The starting design is a helical minibinder of 94 residues, set against the large ribosomal subunit protein uL14m from Arthropoda. All structures here are computational predictions, and each effect is computed from the modelled interface, not measured.

Target sequence: MALRNTMMNFSSRAIHTSAICNQIIKLTRLRVVDNSDIGKQAMVEGKPPKCIHIYNKIGVGYIGDKVLVAIKGEKKKGILVGLKQNQKTKVPKFDSNNIVLIDDSGTPLGTRIHVPIPHILRTILKNKTHAKGADYTKLIAIATRFV

Starting binder: SSDAELDAAFDELFARMRRAKAAGDRRAFRRAEDELEAVIIADALRMELARAGRALRRNGYSPREVAYARRKGRRFLERIARNNGLSFEEFLNQ

Predicted starting complex, target first:
Amino acid sequence: MALRNTMMNFSSRAIHTSAICNQIIKLTRLRVVDNSDIGKQAMVEGKPPKCIHIYNKIGVGYIGDKVLVAIKGEKKKGILVGLKQNQKTKVPKFDSNNIVLIDDSGTPLGTRIHVPIPHILRTILKNKTHAKGADYTKLIAIATRFV
Amino acid sequence: SSDAELDAAFDELFARMRRAKAAGDRRAFRRAEDELEAVIIADALRMELARAGRALRRNGYSPREVAYARRKGRRFLERIARNNGLSFEEFLNQ
Repeated sequence: MALRNTMMNFSSRAIHTSAICNQIIKLTRLRVVDNSDIGKQAMVEGKPPKCIHIYNKIGVGYIGDKVLVAIKGEKKKGILVGLKQNQKTKVPKFDSNNIVLIDDSGTPLGTRIHVPIPHILRTILKNKTHAKGADYTKLIAIATRFV
Repeated sequence: SSDAELDAAFDELFARMRRAKAAGDRRAFRRAEDELEAVIIADALRMELARAGRALRRNGYSPREVAYARRKGRRFLERIARNNGLSFEEFLNQ
């Protein structure tokens, strides 16, 4: 109770903007689902990549978003390809928050994705390829299965 | 601060981590990791304060009231988290 402000009494309702759990934000650990050497090493060591930036205005990561991660003392980019949180209709819910590591041009660091990824990702990344100066067609090409 | 300032801070910290790894200096590596964590937390606080300010404005609070809340910074967010039954870490991760 010692936190009462004599000048202001902010309503908790006015600040209550979200009750969403399992959102991908800065500090979230992400599972690498490609076969990149740095990704495999990080996962074996039990130190999965940690999200340090999300390239969108919202600051919450969704399927197909580009993120920046800290992994094994390196700064790497990745694409979110699976989320634990409930999704809109026709986007599957996953058991983990999955990332595929990429370079600055959108090319995956690995040669294979060893889990299913959402079918809607093809449309999302195709649109981003045209708009962003990056080419995500190689990422889609190394996917083994879409759901 | 701006995305450019954040990027510069990250570049500096990752360069320090690379140098520490090359030198085999585990203590320097850990110090850079801890500083990186602090930068990420500070940036997350900045984002949450901005969200709170926008929510206050949408609910009719004056610019002066919003500025007061932002000046209180972390303490304001801690009070809001407690009022919603959340730990501060839980609140930051919403």

The binder rests mainly on its first two helices. Its Phe10, Phe14 and Ile40 gather around target Ile52, part of a nonpolar strand surface that includes Leu68 and Ala70. Around this patch, binder Asp11, Glu37 and Asp43 form salt bridges with target Lys75, Lys50 and Lys26, respectively. This design is the initial reference, and any candidate that improves on the reference replaces it.

A44T+I80F is predicted to bind better and becomes the reference. Binder Thr44, on helix 2, grazes target Lys26, where alanine had no lasting contact. On helix 4, binder position 80 gives up a faint touch on target Ile15, and the pose shifts. These contacts do not show which swap helps.

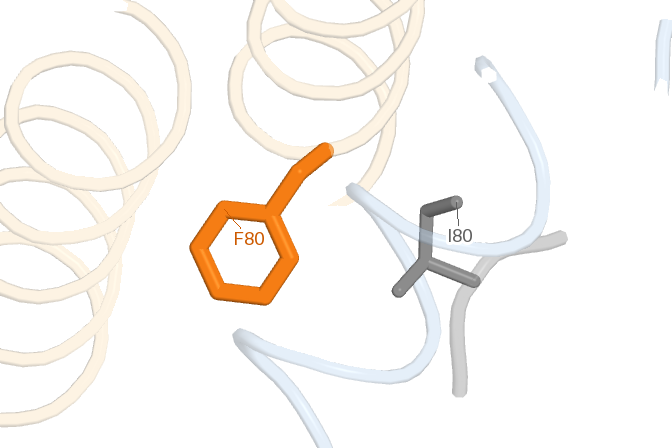
I80F, with the old binder laid onto the new pose and no target residue near enough to draw; close-ups show old side chains gray, new ones orange and target residues blue. Throughout, dashed lines are the polar contacts of just the one model drawn; the text follows the consensus of the predictions, so the two can differ.

The predicted effect of I40V is positive, and the swap is kept. On helix 2, valine meets the same target residues as isoleucine, Lys26, Leu27 and Ile52, while binder Leu36 now reaches Ile52 too. Removing one carbon may let the helix settle more snugly.

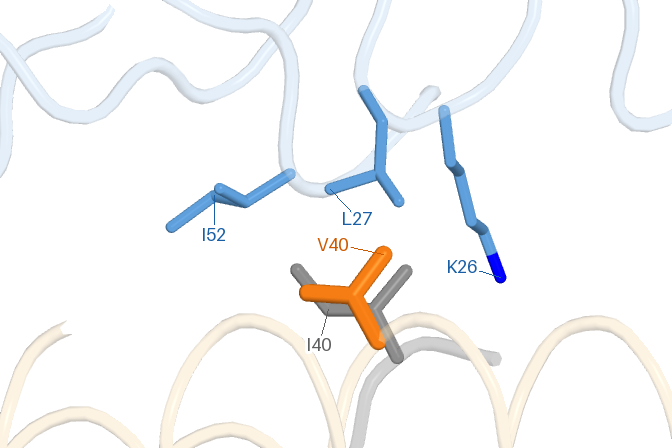
I40V among target Lys26, Leu27 and Ile52.

M47A leaves predicted binding about the same and is not adopted. The helix 2 methionine only brushes target Lys26 and Lys57, so alanine probably sacrifices little by losing them. Elsewhere, binder Phe76 picks up target Met8.

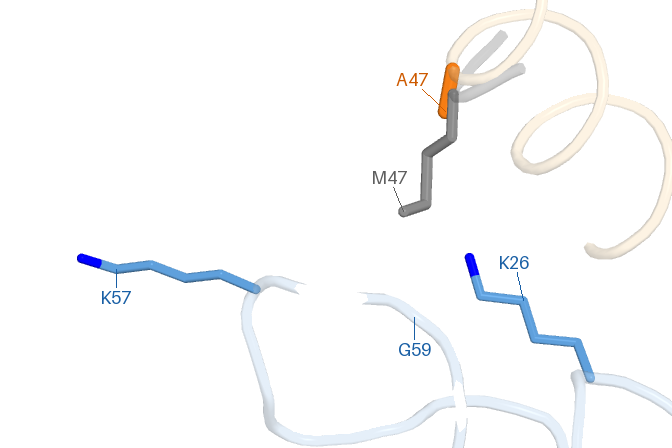
M47A near target Lys26, Lys57 and Gly59.

V40I+T44A is predicted to bind far worse. Binder Ile40 retains valine's partners, but Ala44 no longer touches target Lys26, and binder Leu36 parts from target Ile52. This fits the advantage of valine seen alone, although the share owed to position 44 is not isolated.

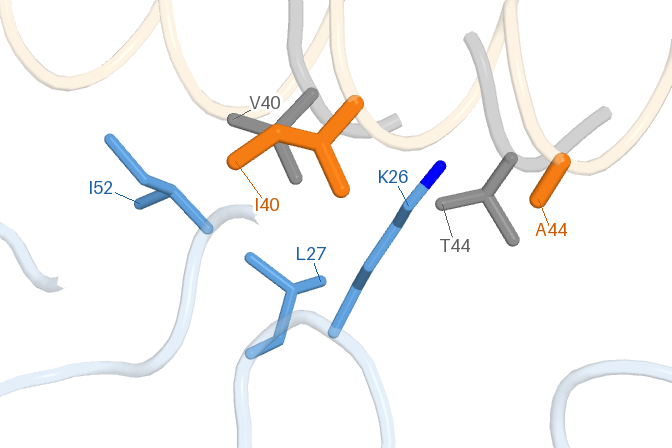
V40I+T44A beside target Lys26, Leu27 and Ile52.

For F10R+L49F, the predicted effect is negative. On helix 1, binder Phe10 lies against target Ile52 and Leu68, whereas arginine merely skims them and His53. A charged group plausibly suits this nonpolar patch poorly. However, binder position 49, on helix 2, also loses target Met7 and the pose moves, so either swap could be responsible.

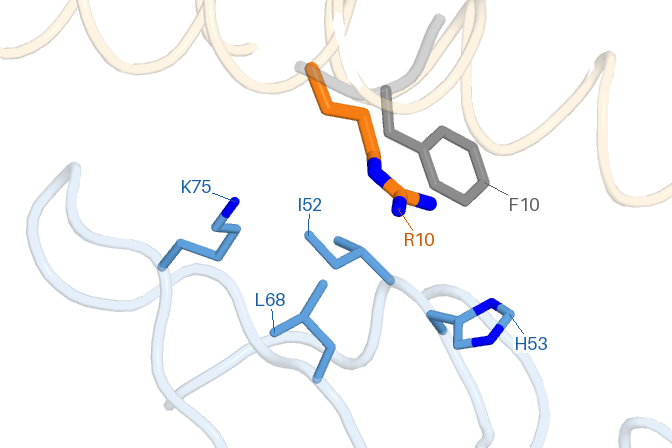
F10R with target Ile52, His53, Leu68 and Lys75.

A55S has an essentially neutral predicted effect, and the reference stands. Neither alanine nor serine holds a contact with the target from this helix 2 position, so the added hydroxyl appears to have nothing to offer.

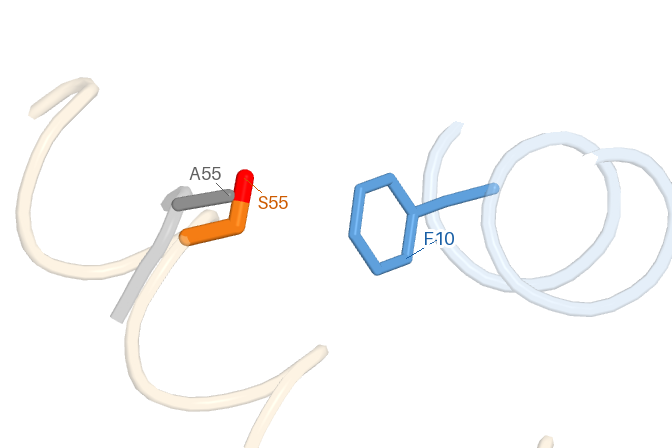
A55S near target Phe10.

With D7M, the design is predicted to bind better, making it the new reference. Binder position 7, on helix 1, trades a salt bridge to target Lys75 for packing against target His53 and Leu68. The flexible methionine probably extends the nonpolar cover begun by binder Phe10, while binder Asp11 remains to pair with the lysine.

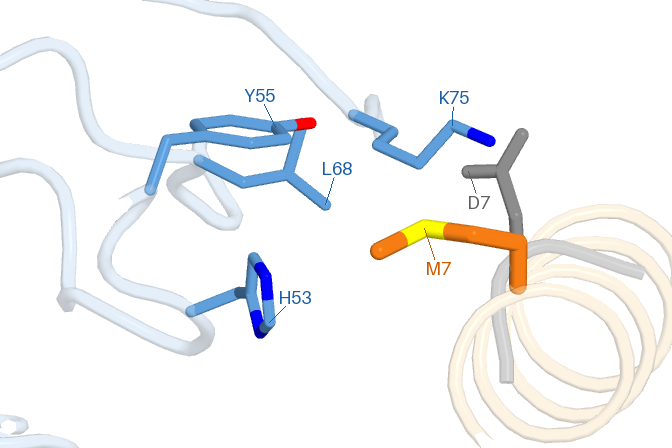
D7M with target His53, Tyr55, Leu68 and Lys75.

The predicted effect of F14D+D43E is strongly negative, and the binder can no longer be placed reliably. In the reference, binder Phe14 spans target Ile52, Ala70, Gly73, Glu74 and Lys75, and binder Asp43 pairs with target Lys26. Replacing a broad ring with a small charged group is the likelier cause, though the swaps are not separated.

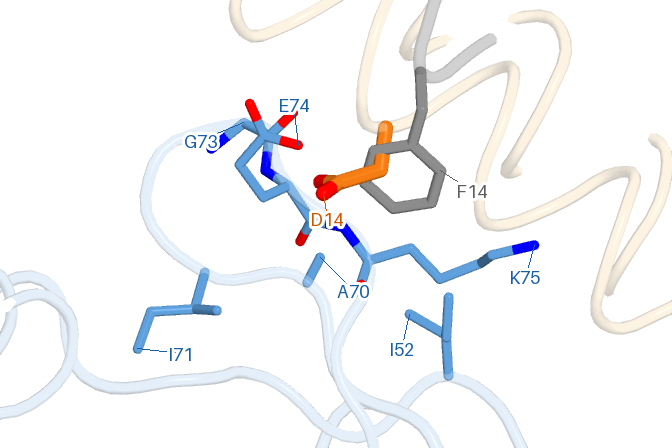
F14D, laid onto the earlier design's pose, with target Ile52, Ala70, Ile71, Gly73, Glu74 and Lys75.

L36Y+D43E is predicted to bind worse. On helix 2, Tyr36 keeps target Ile52 and adds Ala70, but binder Glu43 loses the salt bridge to target Lys26. Binder Met7 also leaves target Leu68, and binder Lys21 loses its hydrogen bond to the target Lys72 backbone. Either larger side chain may upset the fit of both helices.

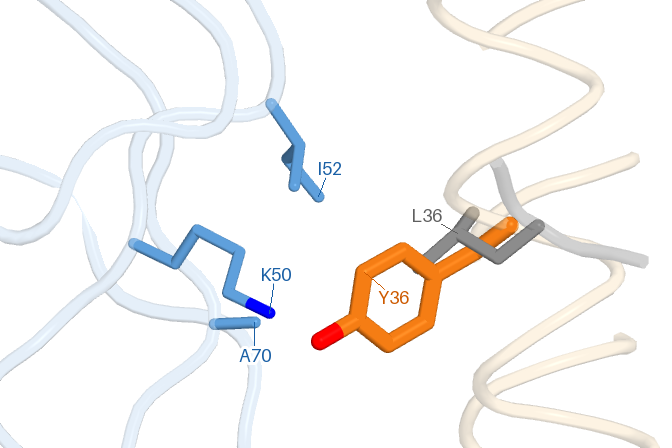
L36Y beside target Lys50, Ile52 and Ala70.

F80I makes no appreciable difference to predicted binding, so phenylalanine stays. The pose shifts, but neither side chain engages the target steadily here. This hints that binder Thr44 mattered more in A44T+I80F.

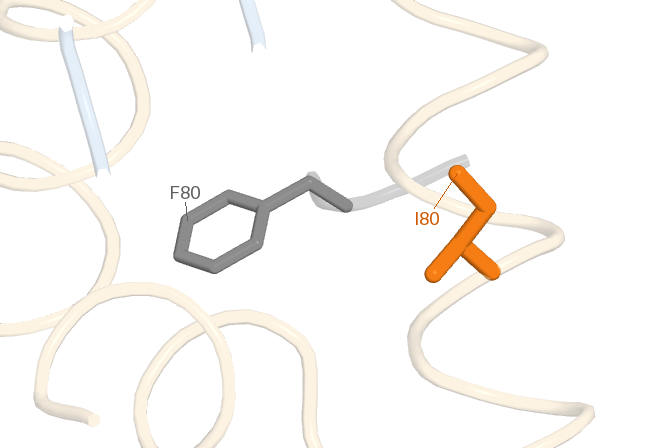
F80I, with the old binder laid onto the new pose and no target residue within drawing range.

The V40K candidate is predicted to bind far worse, and its placement becomes uncertain. Binder Val40 nestles among target Lys26, Leu27 and Ile52. Lysine would bring extra length and a positive charge into a snug site flanked by target lysines, which likely explains the loss.

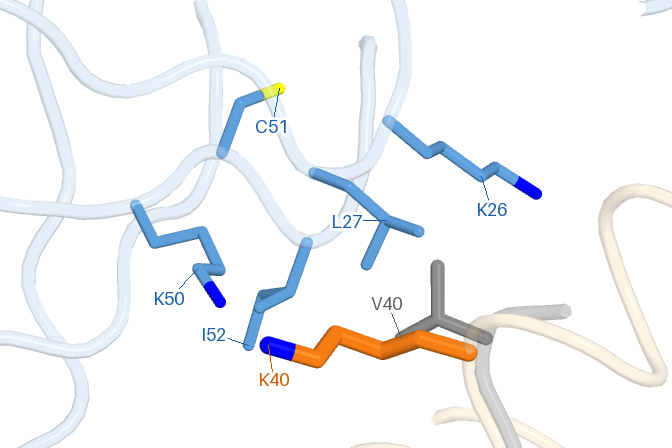
V40K with target Lys26, Leu27, Lys50, Cys51 and Ile52.

I41R has a positive predicted effect and is carried forward. On helix 2, arginine leans on target Leu27 as isoleucine did, presumably through its hydrocarbon stem. The pose shifts so that binder Met47 meets target Ile58 and Gly59 and binder Arg51 lies against that same isoleucine, while helix 2 releases target Met7. The gain may come from this reseating.

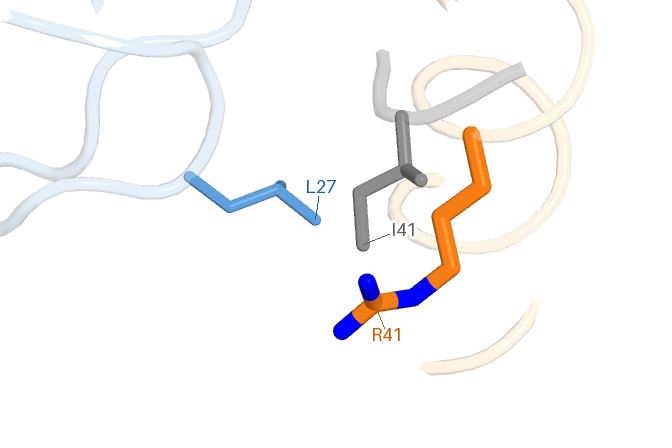
I41R beside target Leu27, with the old binder laid onto the new pose.

F80D is predicted to bind worse. In the current reference, binder Phe80 rests on target Leu3. Aspartate loses that contact, and the binder shifts, giving up its packing on target Ile58 and Gly59. Since isoleucine was tolerated earlier, nonpolar character may matter more here than the ring itself.

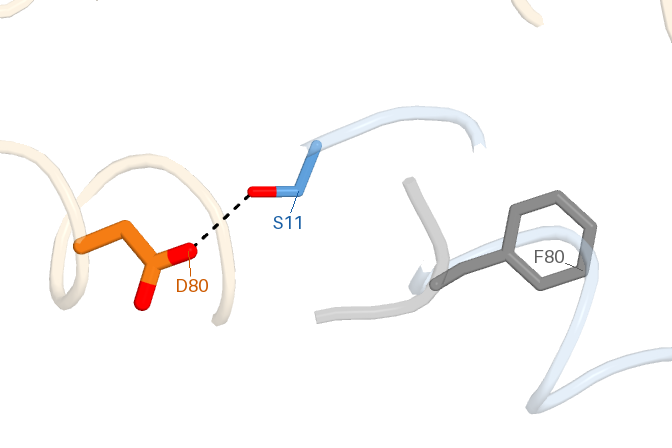
F80D near target Ser11, with the old binder laid onto the new pose.

The predicted effect of F10Y+N59L is negative. Binder Tyr10 retains target Ile52 and Leu68 and adds a hydrogen bond to the Ile52 backbone, while binder Leu59, like asparagine, contacts target Phe10. Yet the pose changes, separating binder Met47 from target Ile58 and Gly59. Such distant losses may outweigh the new bond.

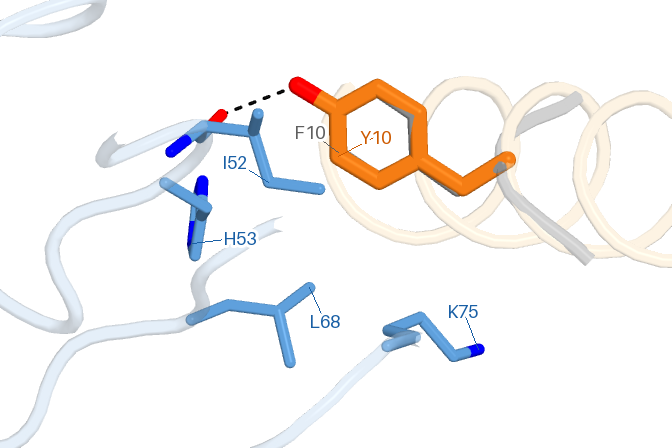
F10Y with target Ile52, His53, Leu68 and Lys75.

Predicted binding is about unchanged by E37K, which is not retained. This helix 2 position loses its contact with target Leu27 and its salt bridge to target Lys50, and now puts a like charge near that lysine. The contacts do not explain the tolerance.

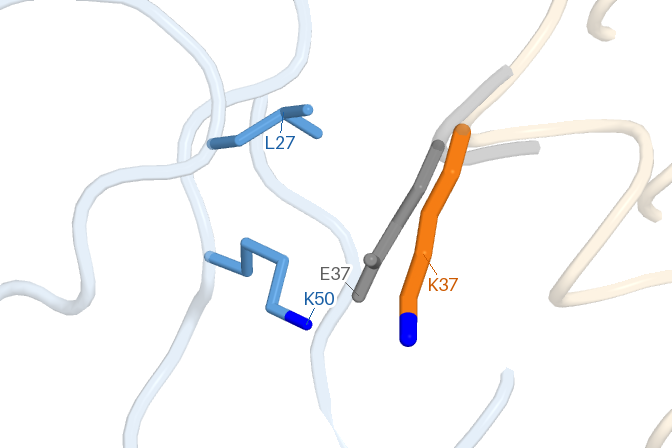
E37K beside target Leu27 and Lys50.

L6I+F91H is predicted to bind worse. On helix 1, position 6 loses a marginal touch on target His53. On helix 5, Phe91 lies against target Phe10, whereas histidine only grazes target Ile15, and the pose shifts. Lost aromatic packing is a plausible cause, but neither swap is tested alone.

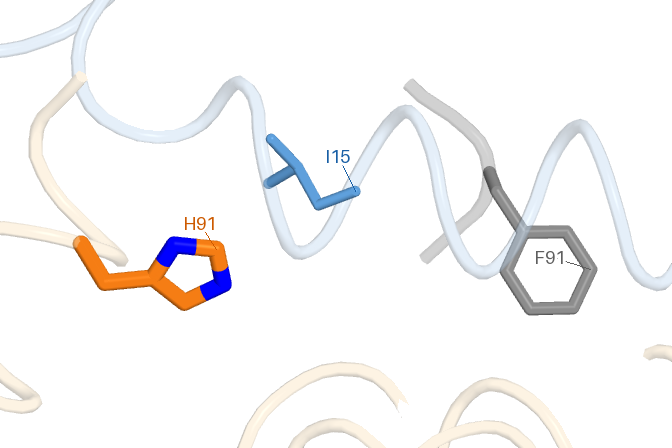
F91H near target Ile15, with the old binder laid onto the new pose.

For M47Y, the predicted effect is strongly negative. Tyrosine keeps target Ile58 and Gly59 and adds Lys26, but the binder moves: its Arg51 stops packing against target Ile58, and its Tyr61 leaves target Leu3. Alanine was neutral in an earlier pose, so the trouble may be the ring's rigid bulk.

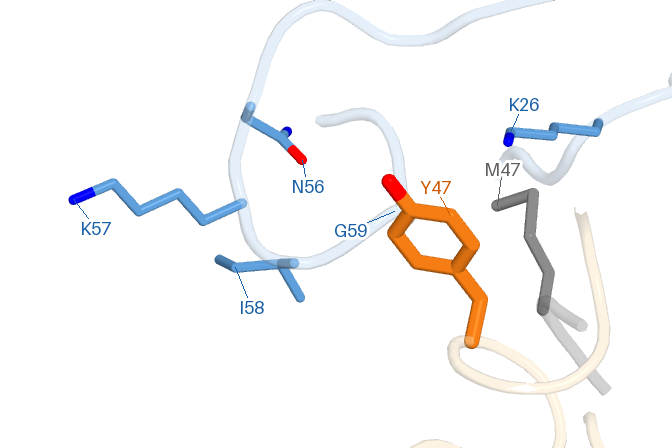
M47Y with target Lys26, Asn56, Lys57, Ile58 and Gly59, the old binder laid onto the new pose.

L6Y+M17V is predicted to bind far worse. On helix 1, Val17 preserves methionine's contact with target Gly73. Binder Tyr6, where leucine only brushed target His53, reaches target Lys26 and Ile52 and hydrogen-bonds to the latter's backbone. Meanwhile binder Phe10, Phe29 and Leu36 lose target Leu68, Gly73 and Ile52, respectively. The tyrosine may wedge the helices out of position, though valine could contribute.

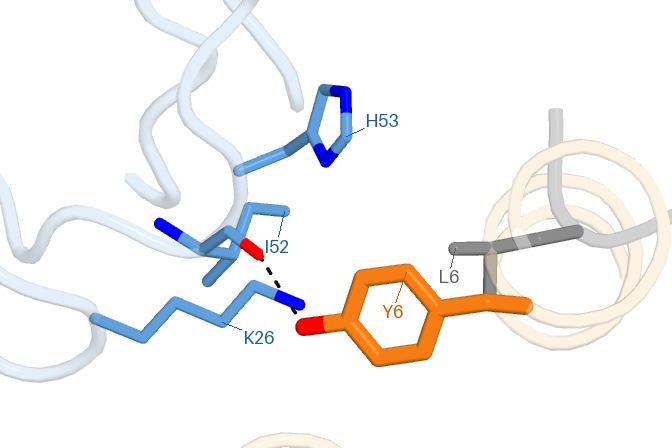
L6Y with target Lys26, Ile52 and His53.

The best design overall is the I41R candidate, which carries D7M+I40V+I41R+A44T+I80F. It is predicted to bind far better than the start, and its interface is modelled with confidence.

Final binder: SSDAELMAAFDELFARMRRAKAAGDRRAFRRAEDELEAVVRADTLRMELARAGRALRRNGYSPREVAYARRKGRRFLERFARNNGLSFEEFLNQ

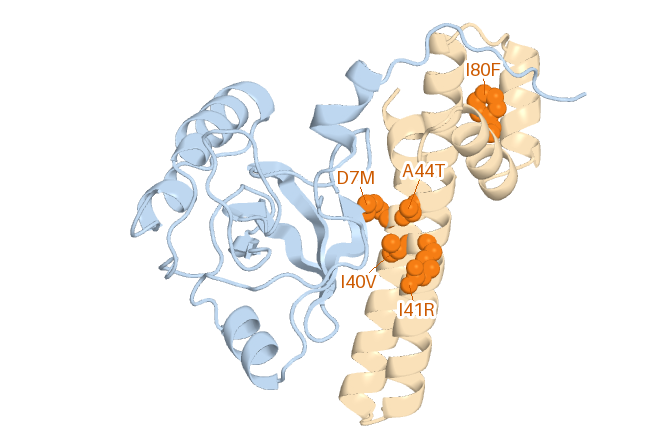
The final complex, with the target pale blue, the binder pale orange and side chains that differ from the start as orange spheres.

The predictions favor a closely fitted nonpolar cover over target Ile52, Leu68 and Ala70. On the binder, that means phenylalanine at 10 and 14, methionine at 7, leucine at 36 and a compact valine at 40. At the rim, binder Asp11 and Asp43 pair with target Lys75 and Lys26, whereas the salt bridge from binder Glu37 appears dispensable. Along helix 2, the favored set is Arg41, probably Thr44, and a flexible Met47 facing target Ile58 and Gly59. Nonpolar side chains at binder positions 80 and 91 suit target Leu3 and Phe10.

The predictions disfavor charge at binder positions 40 and 80, and probably at 10 and 14. They also disfavor tyrosine at 47, and possibly at 6, 10 and 36, where each candidate carrying it gains a local contact but loses established ones elsewhere.